Substitutions in an antibody Fv modelled against a DUF2249 protein

The starting design was an antibody Fv of 223 residues, seated across the helices and adjoining loops of a DUF2249 domain-containing protein from Pseudomonadota. All structures and binding outcomes described here were computed predictions, and none was measured experimentally. Residues are numbered sequentially along each chain, not by an antibody convention.

Target sequence: MPSHELDLRHLEAPEPMVRALDAANRLAPGGAVAIVAPRLPRPLLMELAHMGFDAEPEEAQADGSVRVVIRRPDDAETAA

Starting design: VH: EVQLVESGGGLIQPGGSLRLSCAASGFEFEDAFMSWVRQAPGKGLEWVSVIFDDGNKHYADSVKGRFTISRDNSKNTLYLQMSSLRAEDTAVYYCARHLALWPEYWGQGTMVTVSS VL: DIQMTQSPFTLSASVGDRVTITCRASQSIRRSLNWYQQKPGKAPKLLIYAATRLASGVPSRFSGSESGTDFTLTISSLQPEDFATYYCQQRYPAPYTFGQGTKVEIK

The two are predicted to dock like this:
Amino acid sequence: MPSHELDLRHLEAPEPMVRALDAANRLAPGGAVAIVAPRLPRPLLMELAHMGFDAEPEEAQADGSVRVVIRRPDDAETAA
Amino acid sequence: EVQLVESGGGLIQPGGSLRLSCAASGFEFEDAFMSWVRQAPGKGLEWVSVIFDDGNKHYADSVKGRFTISRDNSKNTLYLQMSSLRAEDTAVYYCARHLALWPEYWGQGTMVTVSS
Amino acid sequence: DIQMTQSPFTLSASVGDRVTITCRASQSIRRSLNWYQQKPGKAPKLLIYAATRLASGVPSRFSGSESGTDFTLTISSLQPEDFATYYCQQRYPAPYTFGQGTKVEIK
Repeated sequence: MPSHELDLRHLEAPEPMVRALDAANRLAPGGAVAIVAPRLPRPLLMELAHMGFDAEPEEAQADGSVRVVIRRPDDAETAA
Repeated sequence: EVQLVESGGGLIQPGGSLRLSCAASGFEFEDAFMSWVRQAPGKGLEWVSVIFDDGNKHYADSVKGRFTISRDNSKNTLYLQMSSLRAEDTAVYYCARHLALWPEYWGQGTMVTVSS
Repeated sequence: DIQMTQSPFTLSASVGDRVTITCRASQSIRRSLNWYQQKPGKAPKLLIYAATRLASGVPSRFSGSESGTDFTLTISSLQPEDFATYYCQQRYPAPYTFGQGTKVEIK
């Protein structure tokens, strides 16, 4: 489980995506971070996949927000 | 297949108004960040405006107060309402769909000529 | 606003040459830099995103690098289809400014 969570629900576009990508880029190999976006962030999920991250959106909350766990794979595993 | 088709360009006098449209297909339009980028004849690319999925907008200083970007998600269409047109607005106007924060897919452009 | 200073404005080269184009940001943009290729009468095409990453379908002879606020596009062996104008663009923060462009011409 990630050790911390970024609540991005109060931000206007494009800040949720900007901050989520920044957090992902800071992950060490095997690291993870959770974000809470104001809605299902499909463009973010596509970009994370292109960058080689695992991103697991959870079921939308009552307010429409979505928690996403972003994981950076271990470099040895992704190099295979 | 992503497709973006711009229309609405033409010849207009200074001070006039024009509305550009961009018909989009091949992706979930309501989730996309969309931009207008222009290119004056023989010149480089100039970003004009962006509209995000939540409707938030930004404009280049050169067009603030004169241009309005908007979207109609039910029609998969992006718009640029241009008013108080000047000769320096003469350009090909491209519609672009962003992957994340950058333009990735571009239309073929529509020409706007502002001349007396 | 962040200014993107691109050099050279024009570059003459032959097929097979190694071509290097430079773009300098007026302040840190945290790798938020793209490179685009544009041929006459055509819309721009994304080549490189996030300073160093190849866009889908782009040949491996294209590469991007960065050092601080200096960004470089390299074509390792120029092909006939690579004669075009190349633009850098910074994409954070707004406004999303372009460099002035580099026209790569046949020698």

The heavy chain gathered around target Ala13, Pro14 and Met17, with heavy Asp53 forming a salt bridge to target Arg39 and heavy Trp102 lying against target Glu47. The light chain touched target Val18 and Met51, while light Arg30 paired with target Asp22 but sat near the like charge of target Arg26. This design was the initial running best.

The first variant was heavy p.Leu101Pro + light p.Tyr92Phe + light p.Tyr96Asn. The leucine had rested on target Met17 and light Tyr92 on target Val18, while light Tyr96 grazed target Pro14. The variant was predicted to bind more loosely than the running best. It could not be placed reliably; proline may have distorted the heavy CDR3 loop, but its effect was not isolated.

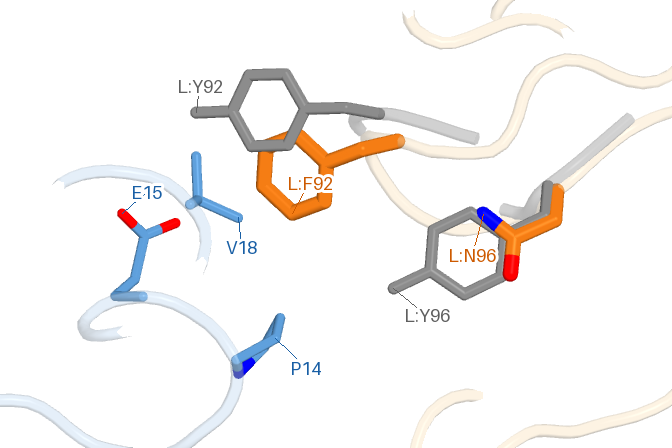
Light p.Tyr92Phe + light p.Tyr96Asn overlaid on the earlier pose, with old side chains gray, new ones orange and target Pro14, Glu15 and Val18 blue. These views use one predicted model apiece and draw its polar contacts as dashes; only those that persist from model to model count as bonds in the text.

In heavy p.Glu30Arg + heavy p.Asp54Thr + light p.Tyr96Pro, the glutamate had made no lasting contact, the aspartate had touched target Ala13 and hydrogen-bonded to its backbone, and the tyrosine had brushed target Pro14. The predicted effect was weaker binding. No dependable pose emerged, leaving loss of the hydrogen bond as only one possible cause.

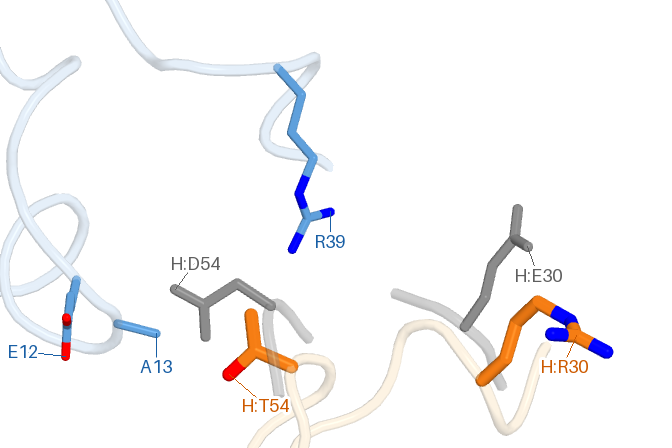
Heavy p.Asp54Thr + heavy p.Glu30Arg with target Glu12, Ala13 and Arg39.

Heavy p.Asp31Asn + heavy p.Phe33Trp + heavy p.Leu101Pro changed an aspartate at the fringe of target Arg42 and Pro43, and two residues lying on target Met17. If tested, it would be expected to fall behind the running best. Its placement was uncertain, perhaps because two hydrophobic partners of the methionine were reshaped at once.

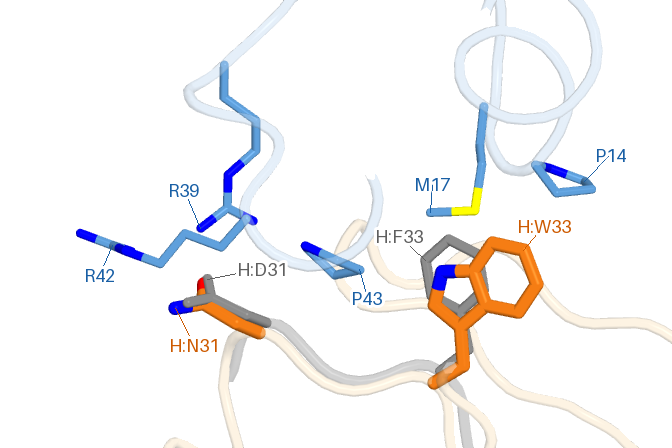
Heavy p.Phe33Trp + heavy p.Asp31Asn overlaid on the earlier pose, with target Pro14, Met17, Arg42 and Pro43.

Heavy p.Phe33Asn + heavy p.Arg97Tyr replaced the ring on target Met17 and an arginine with no regular target partner. Modelled binding was looser than for the running best. The new contacts were unresolved, although a small polar amide would plausibly cover methionine less well than a phenyl ring.

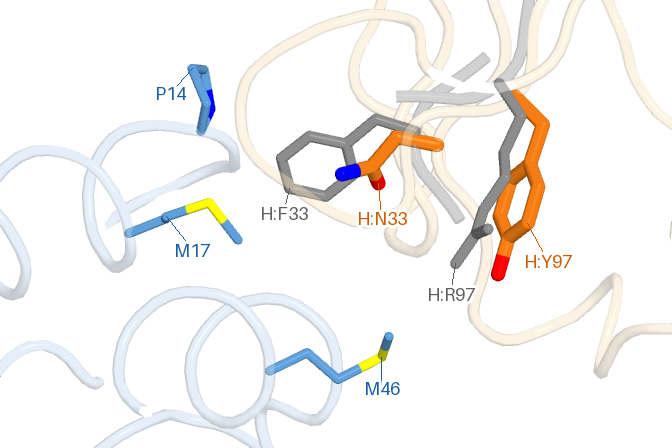
Heavy p.Phe33Asn + heavy p.Arg97Tyr overlaid on the earlier pose, with target Pro14, Met17 and Met46.

Heavy p.Glu30Gln + heavy p.Phe52Leu altered a glutamate without stable contacts and the ring covering target Ala13 and Pro14. The computed effect was to weaken binding. No trustworthy pose was found; leucine may have lacked the flat face suited to that loop, though the two substitutions were not separated.

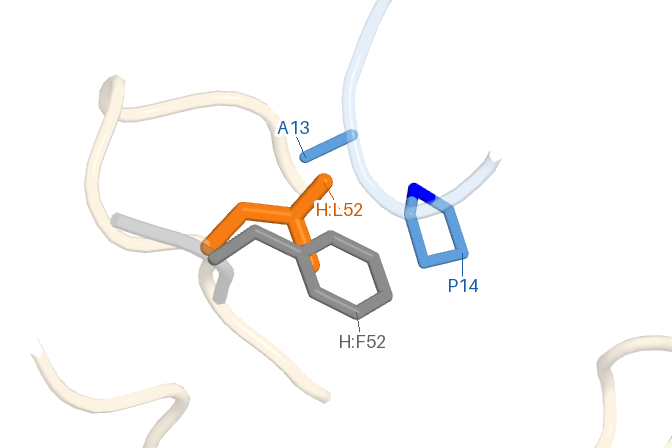
Heavy p.Phe52Leu overlaid on the earlier pose, with target Ala13 and Pro14.

In heavy p.Asp31Gln + heavy p.Phe52Tyr + light p.Arg31Phe, the aspartate had scarcely reached target Arg42 and Pro43, the phenylalanine had covered target Ala13 and Pro14, and the arginine had lacked a consistent partner. If tested, this variant would be expected to come out ahead, and it became the running best.

Heavy Gln31 hydrogen-bonded to the backbone of target Leu40 and Arg42 and lay against Pro43. Heavy Tyr52 kept the earlier ring contacts, and light Phe31 met target Val18 and Leu21. Heavy Glu28 also gained a salt bridge to target Arg42, and light Arg30 no longer sat near target Arg26. The longer reach of glutamine and the added hydrophobic cover probably helped, but no single substitution could be credited.

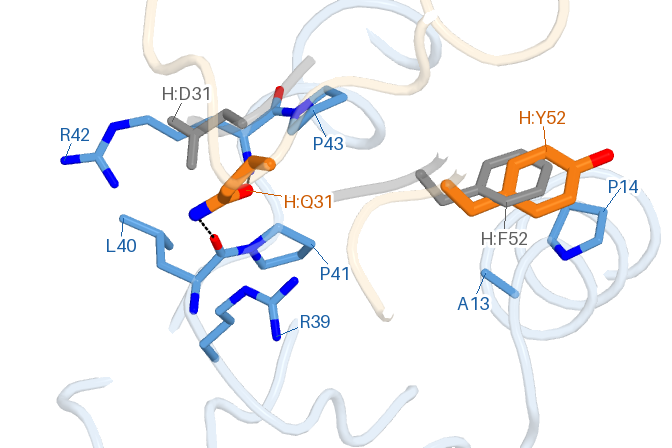
Heavy p.Asp31Gln + heavy p.Phe52Tyr with target Ala13, Pro14 and Arg39 through Pro43.

Heavy p.Asn56Ser + heavy p.Leu101Arg + light p.Arg53Thr replaced, respectively, a hydrogen-bond partner of the target Ala13 backbone, a leucine now touching target Met17, Val18 and Leu21, and an arginine on target Met51. Binding was predicted to be far looser than for the running best. The Fv had no settled placement, and putting a charge into the hydrophobic patch was a plausible contributor.

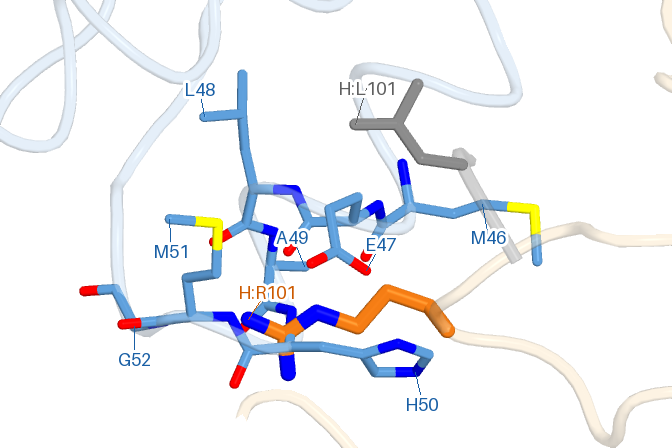
Heavy p.Leu101Arg overlaid on the earlier pose, with target Met46 through Gly52.

In light p.Phe31Tyr + light p.Tyr49Pro + light p.Tyr92Phe, the phenylalanine had lain on target Val18 and Leu21, and framework Tyr49 had skimmed target His50. Light Tyr92 had touched target Pro14 and Val18 and hydrogen-bonded to Glu15. Predicted binding became neither appreciably stronger nor weaker, and the running best stood.

Light Tyr31 bonded to the target Val18 backbone and contacted Val18 and Asp22, light Pro49 made no persistent contact, and light Phe92 kept its packing without the hydrogen bond. Light Arg53 gained a salt bridge to target Glu47, while light Arg30 again neared target Arg26. Gains and losses may have cancelled.

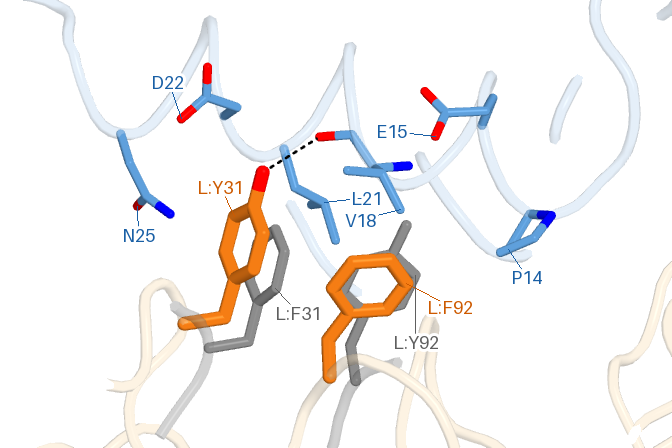
Light p.Phe31Tyr + light p.Tyr92Phe with target Pro14, Glu15, Val18, Leu21 and Asp22.

Heavy p.Tyr52Thr changed only the ring over target Ala13 and Pro14. In a test, it would be expected to trail the running best by a wide margin. No reliable pose remained. This isolated substitution suggested that a short, branched side chain could not replace an aromatic face against proline, even with a hydroxyl retained.

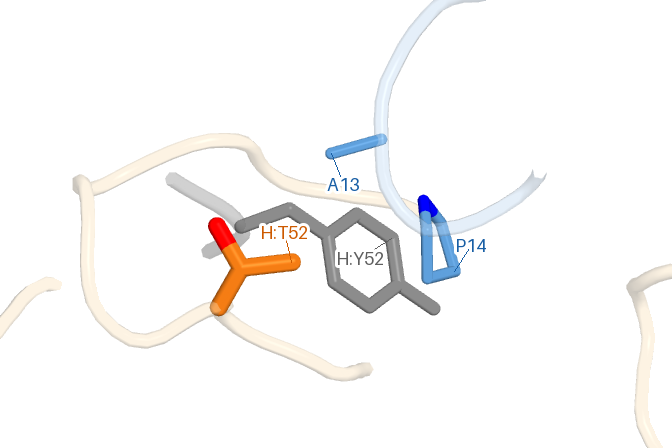
Heavy p.Tyr52Thr with target Ala13 and Pro14.

Light p.Arg53Tyr exchanged the arginine resting on target Met51. The variant was modelled as a looser binder than the running best. The tyrosine kept that contact and hydrogen-bonded to target Asn25, light Phe31 reached target Asp22, and light Tyr49 gained packing and a hydrogen bond with target His50. These additions did not explain the result, although losing a positive charge in the region of target Glu47 may have mattered.

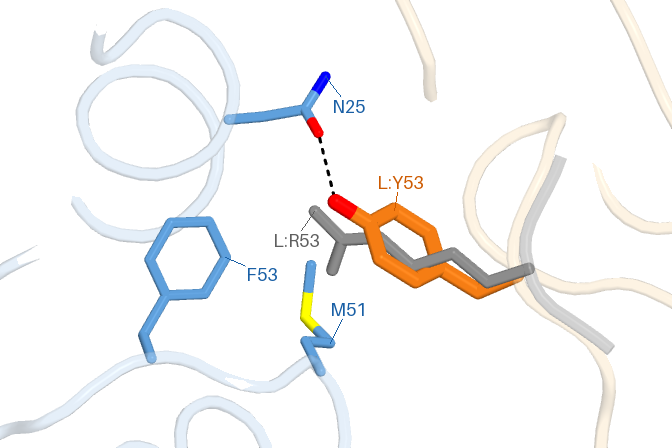
Light p.Arg53Tyr with target Asn25, Met51 and Phe53, the earlier binder overlaid on the new pose.

In heavy p.Phe33Pro + heavy p.Ala100Asp, the phenylalanine had contacted target Pro14 and Met17, and the alanine target Met17 and Glu47. The predicted effect was much weaker binding. The complex could not be modelled with confidence. Removing the ring and placing a carboxylate beside target Glu47 were both plausible causes.

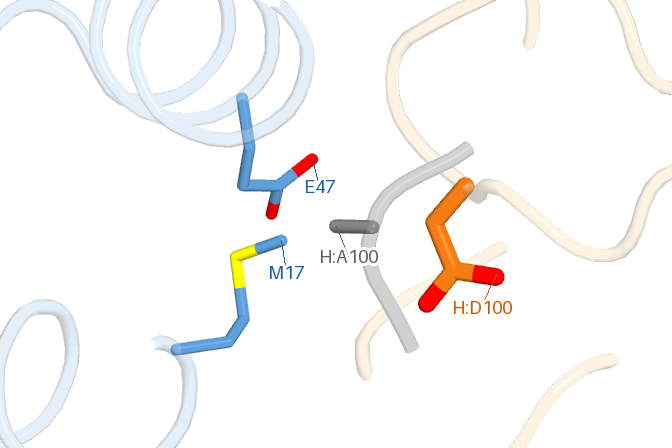
Heavy p.Ala100Asp overlaid on the earlier pose, with target Met17 and Glu47.

Light p.Arg91Gly replaced an arginine that formed a salt bridge with target Glu47. If tested, it would be expected to outperform the running best, and it was carried forward. Glycine made no stable target contact, but heavy Leu99 now lay against target Glu47, heavy Trp102 against target Leu21, and light Phe31 against target Asp22. Removing the bulky side chain apparently let neighbouring loops settle closer, which may have outweighed the salt bridge.

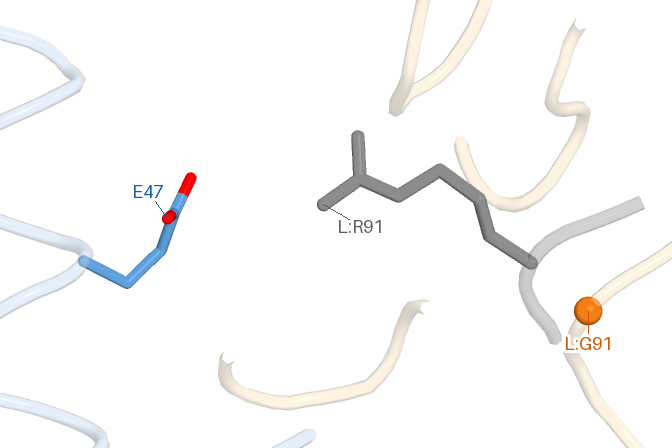
Light p.Arg91Gly with target Glu47.

Heavy p.Glu104Asp + light p.Ser32Phe changed two residues that had no sustained contact with the target. The variant was predicted to bind more tightly and became the running best. Light Phe32 lay on target Val18, whereas heavy Asp104 still had no target partner. Heavy Gln31 additionally touched target Arg39, and light Phe31 reached target Asn25. The new ring on the hydrophobic patch was the likelier contributor, though it was not tried alone.

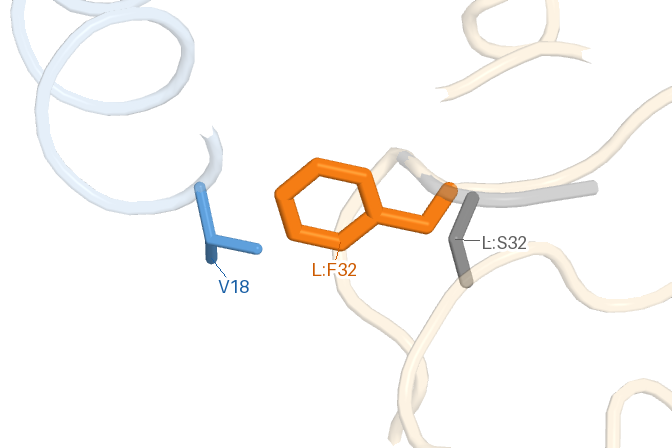
Light p.Ser32Phe with target Val18.

Heavy p.Leu101Tyr replaced the leucine on target Met17, Val18 and Leu21. Its computed effect was weaker binding. Tyrosine kept those contacts and extended to target Pro14, but light Tyr92 lost its own contact with that proline, suggesting that the larger ring crowded a neighbour.

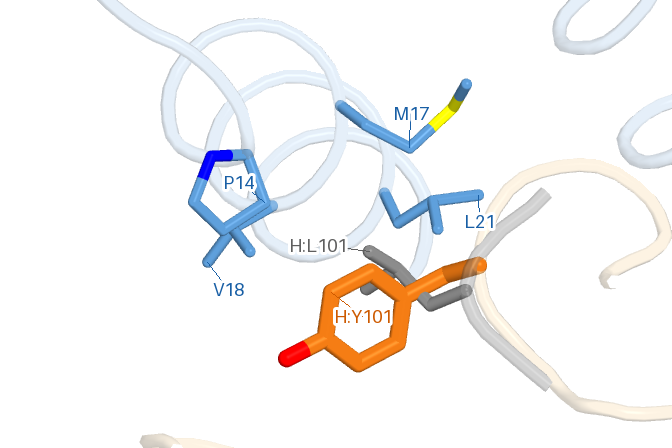
Heavy p.Leu101Tyr with target Pro14, Met17, Val18 and Leu21.

Heavy p.Tyr52Trp + heavy p.Asp54Thr + light p.Tyr92Phe altered the ring on target Ala13 and Pro14, the aspartate bonded to the Ala13 backbone, and the tyrosine engaging target Pro14, Glu15 and Val18. If tested, it would be expected to fall far behind the running best. Both new rings preserved their packing, but heavy Thr54 only grazed target Ala13, and the hydrogen bonds from heavy position 54 and light position 92 disappeared. Since light p.Tyr92Phe had been tolerated in one earlier combination, suspicion fell more on the threonine or the bulk of tryptophan.

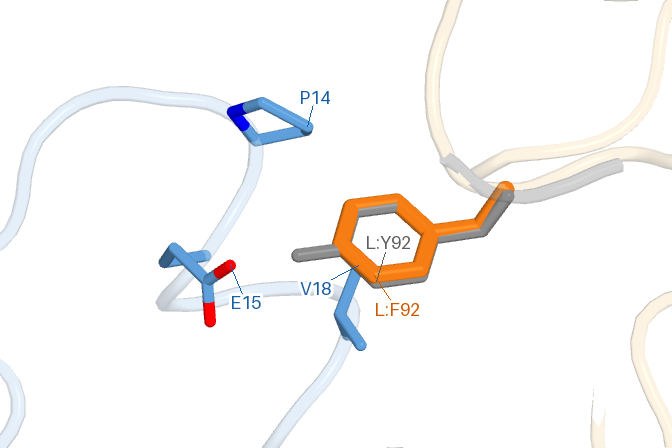
Light p.Tyr92Phe with target Pro14, Glu15 and Val18.

In light p.Phe31Gln + light p.Arg53Leu + light p.Tyr92Arg, the phenylalanine had covered target Leu21, Asp22 and Asn25. The arginine had touched target Met51 and bonded to its backbone, and the tyrosine had engaged target Pro14, Glu15 and Val18. Predicted binding was far looser than for the running best. Light Gln31 merely brushed target Asn25, light Leu53 kept only the packing, and light Arg92 had no consistent partner. Packing was also lost between heavy Leu99 and target Glu47, light Phe32 and target Val18, and light Tyr49 and target Met51. Removing two rings may have loosened the wider interface.

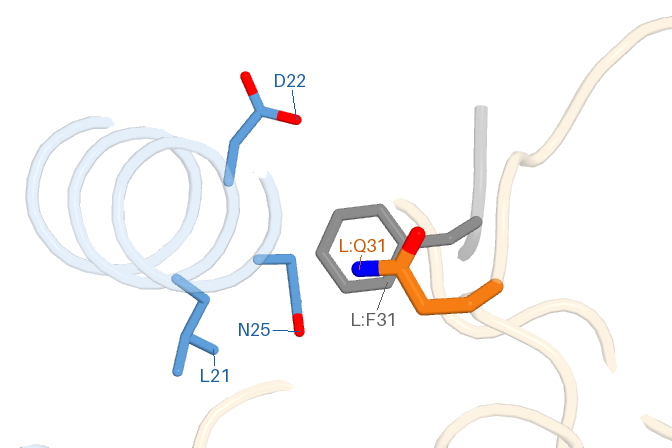
Light p.Phe31Gln with target Leu21, Asp22 and Asn25.

The best design overall carried heavy p.Asp31Gln + heavy p.Phe52Tyr + heavy p.Glu104Asp + light p.Arg31Phe + light p.Ser32Phe + light p.Arg91Gly. It was predicted to bind far better than the starting design, with moderate confidence in its modelled interface.

Final design: VH: EVQLVESGGGLIQPGGSLRLSCAASGFEFEQAFMSWVRQAPGKGLEWVSVIYDDGNKHYADSVKGRFTISRDNSKNTLYLQMSSLRAEDTAVYYCARHLALWPDYWGQGTMVTVSS VL: DIQMTQSPFTLSASVGDRVTITCRASQSIRFFLNWYQQKPGKAPKLLIYAATRLASGVPSRFSGSESGTDFTLTISSLQPEDFATYYCQQGYPAPYTFGQGTKVEIK

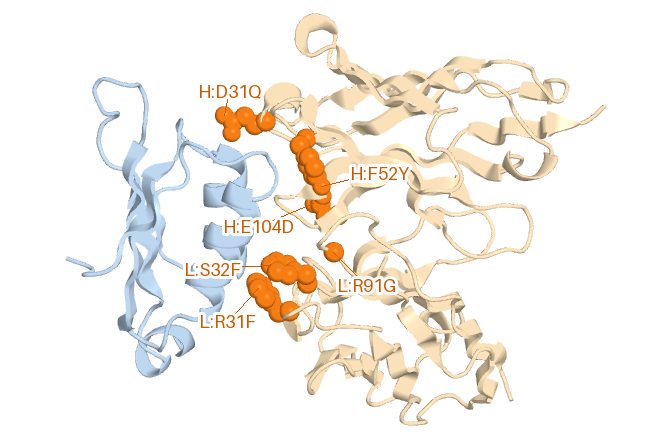
The whole final complex, with the target pale blue, the binder pale orange and side chains that differ from the start as orange spheres.

Taken together, the predictions favored close hydrophobic cover of target Pro14, Met17, Val18 and Leu21. This came from aromatic rings at heavy positions 33 and 102 and light positions 31, 32 and 92, around a small heavy Ala100 and an aliphatic heavy Leu101. Target Ala13 and Pro14 were best served by tyrosine or phenylalanine at heavy position 52, and glycine was preferred to arginine at light position 91. At the polar rim, the favored design held the target Ala13 backbone with heavy Asp54 and Asn56, and the target Leu40 and Arg42 backbone with heavy Gln31. It set acidic heavy Glu28 and Asp53 opposite target Arg42 and Arg39, and kept light Arg53 at target Met51.

Single substitutions argued against threonine at heavy position 52 and tyrosine at heavy position 101 or light position 53. Combined variants argued, less directly, against charges or prolines in the hydrophobic centre and against shedding the rim's backbone hydrogen bonds. Added contacts alone did not ensure better predicted binding; the predictions appeared to favor side chains that covered the patch while leaving their neighbours room to pack.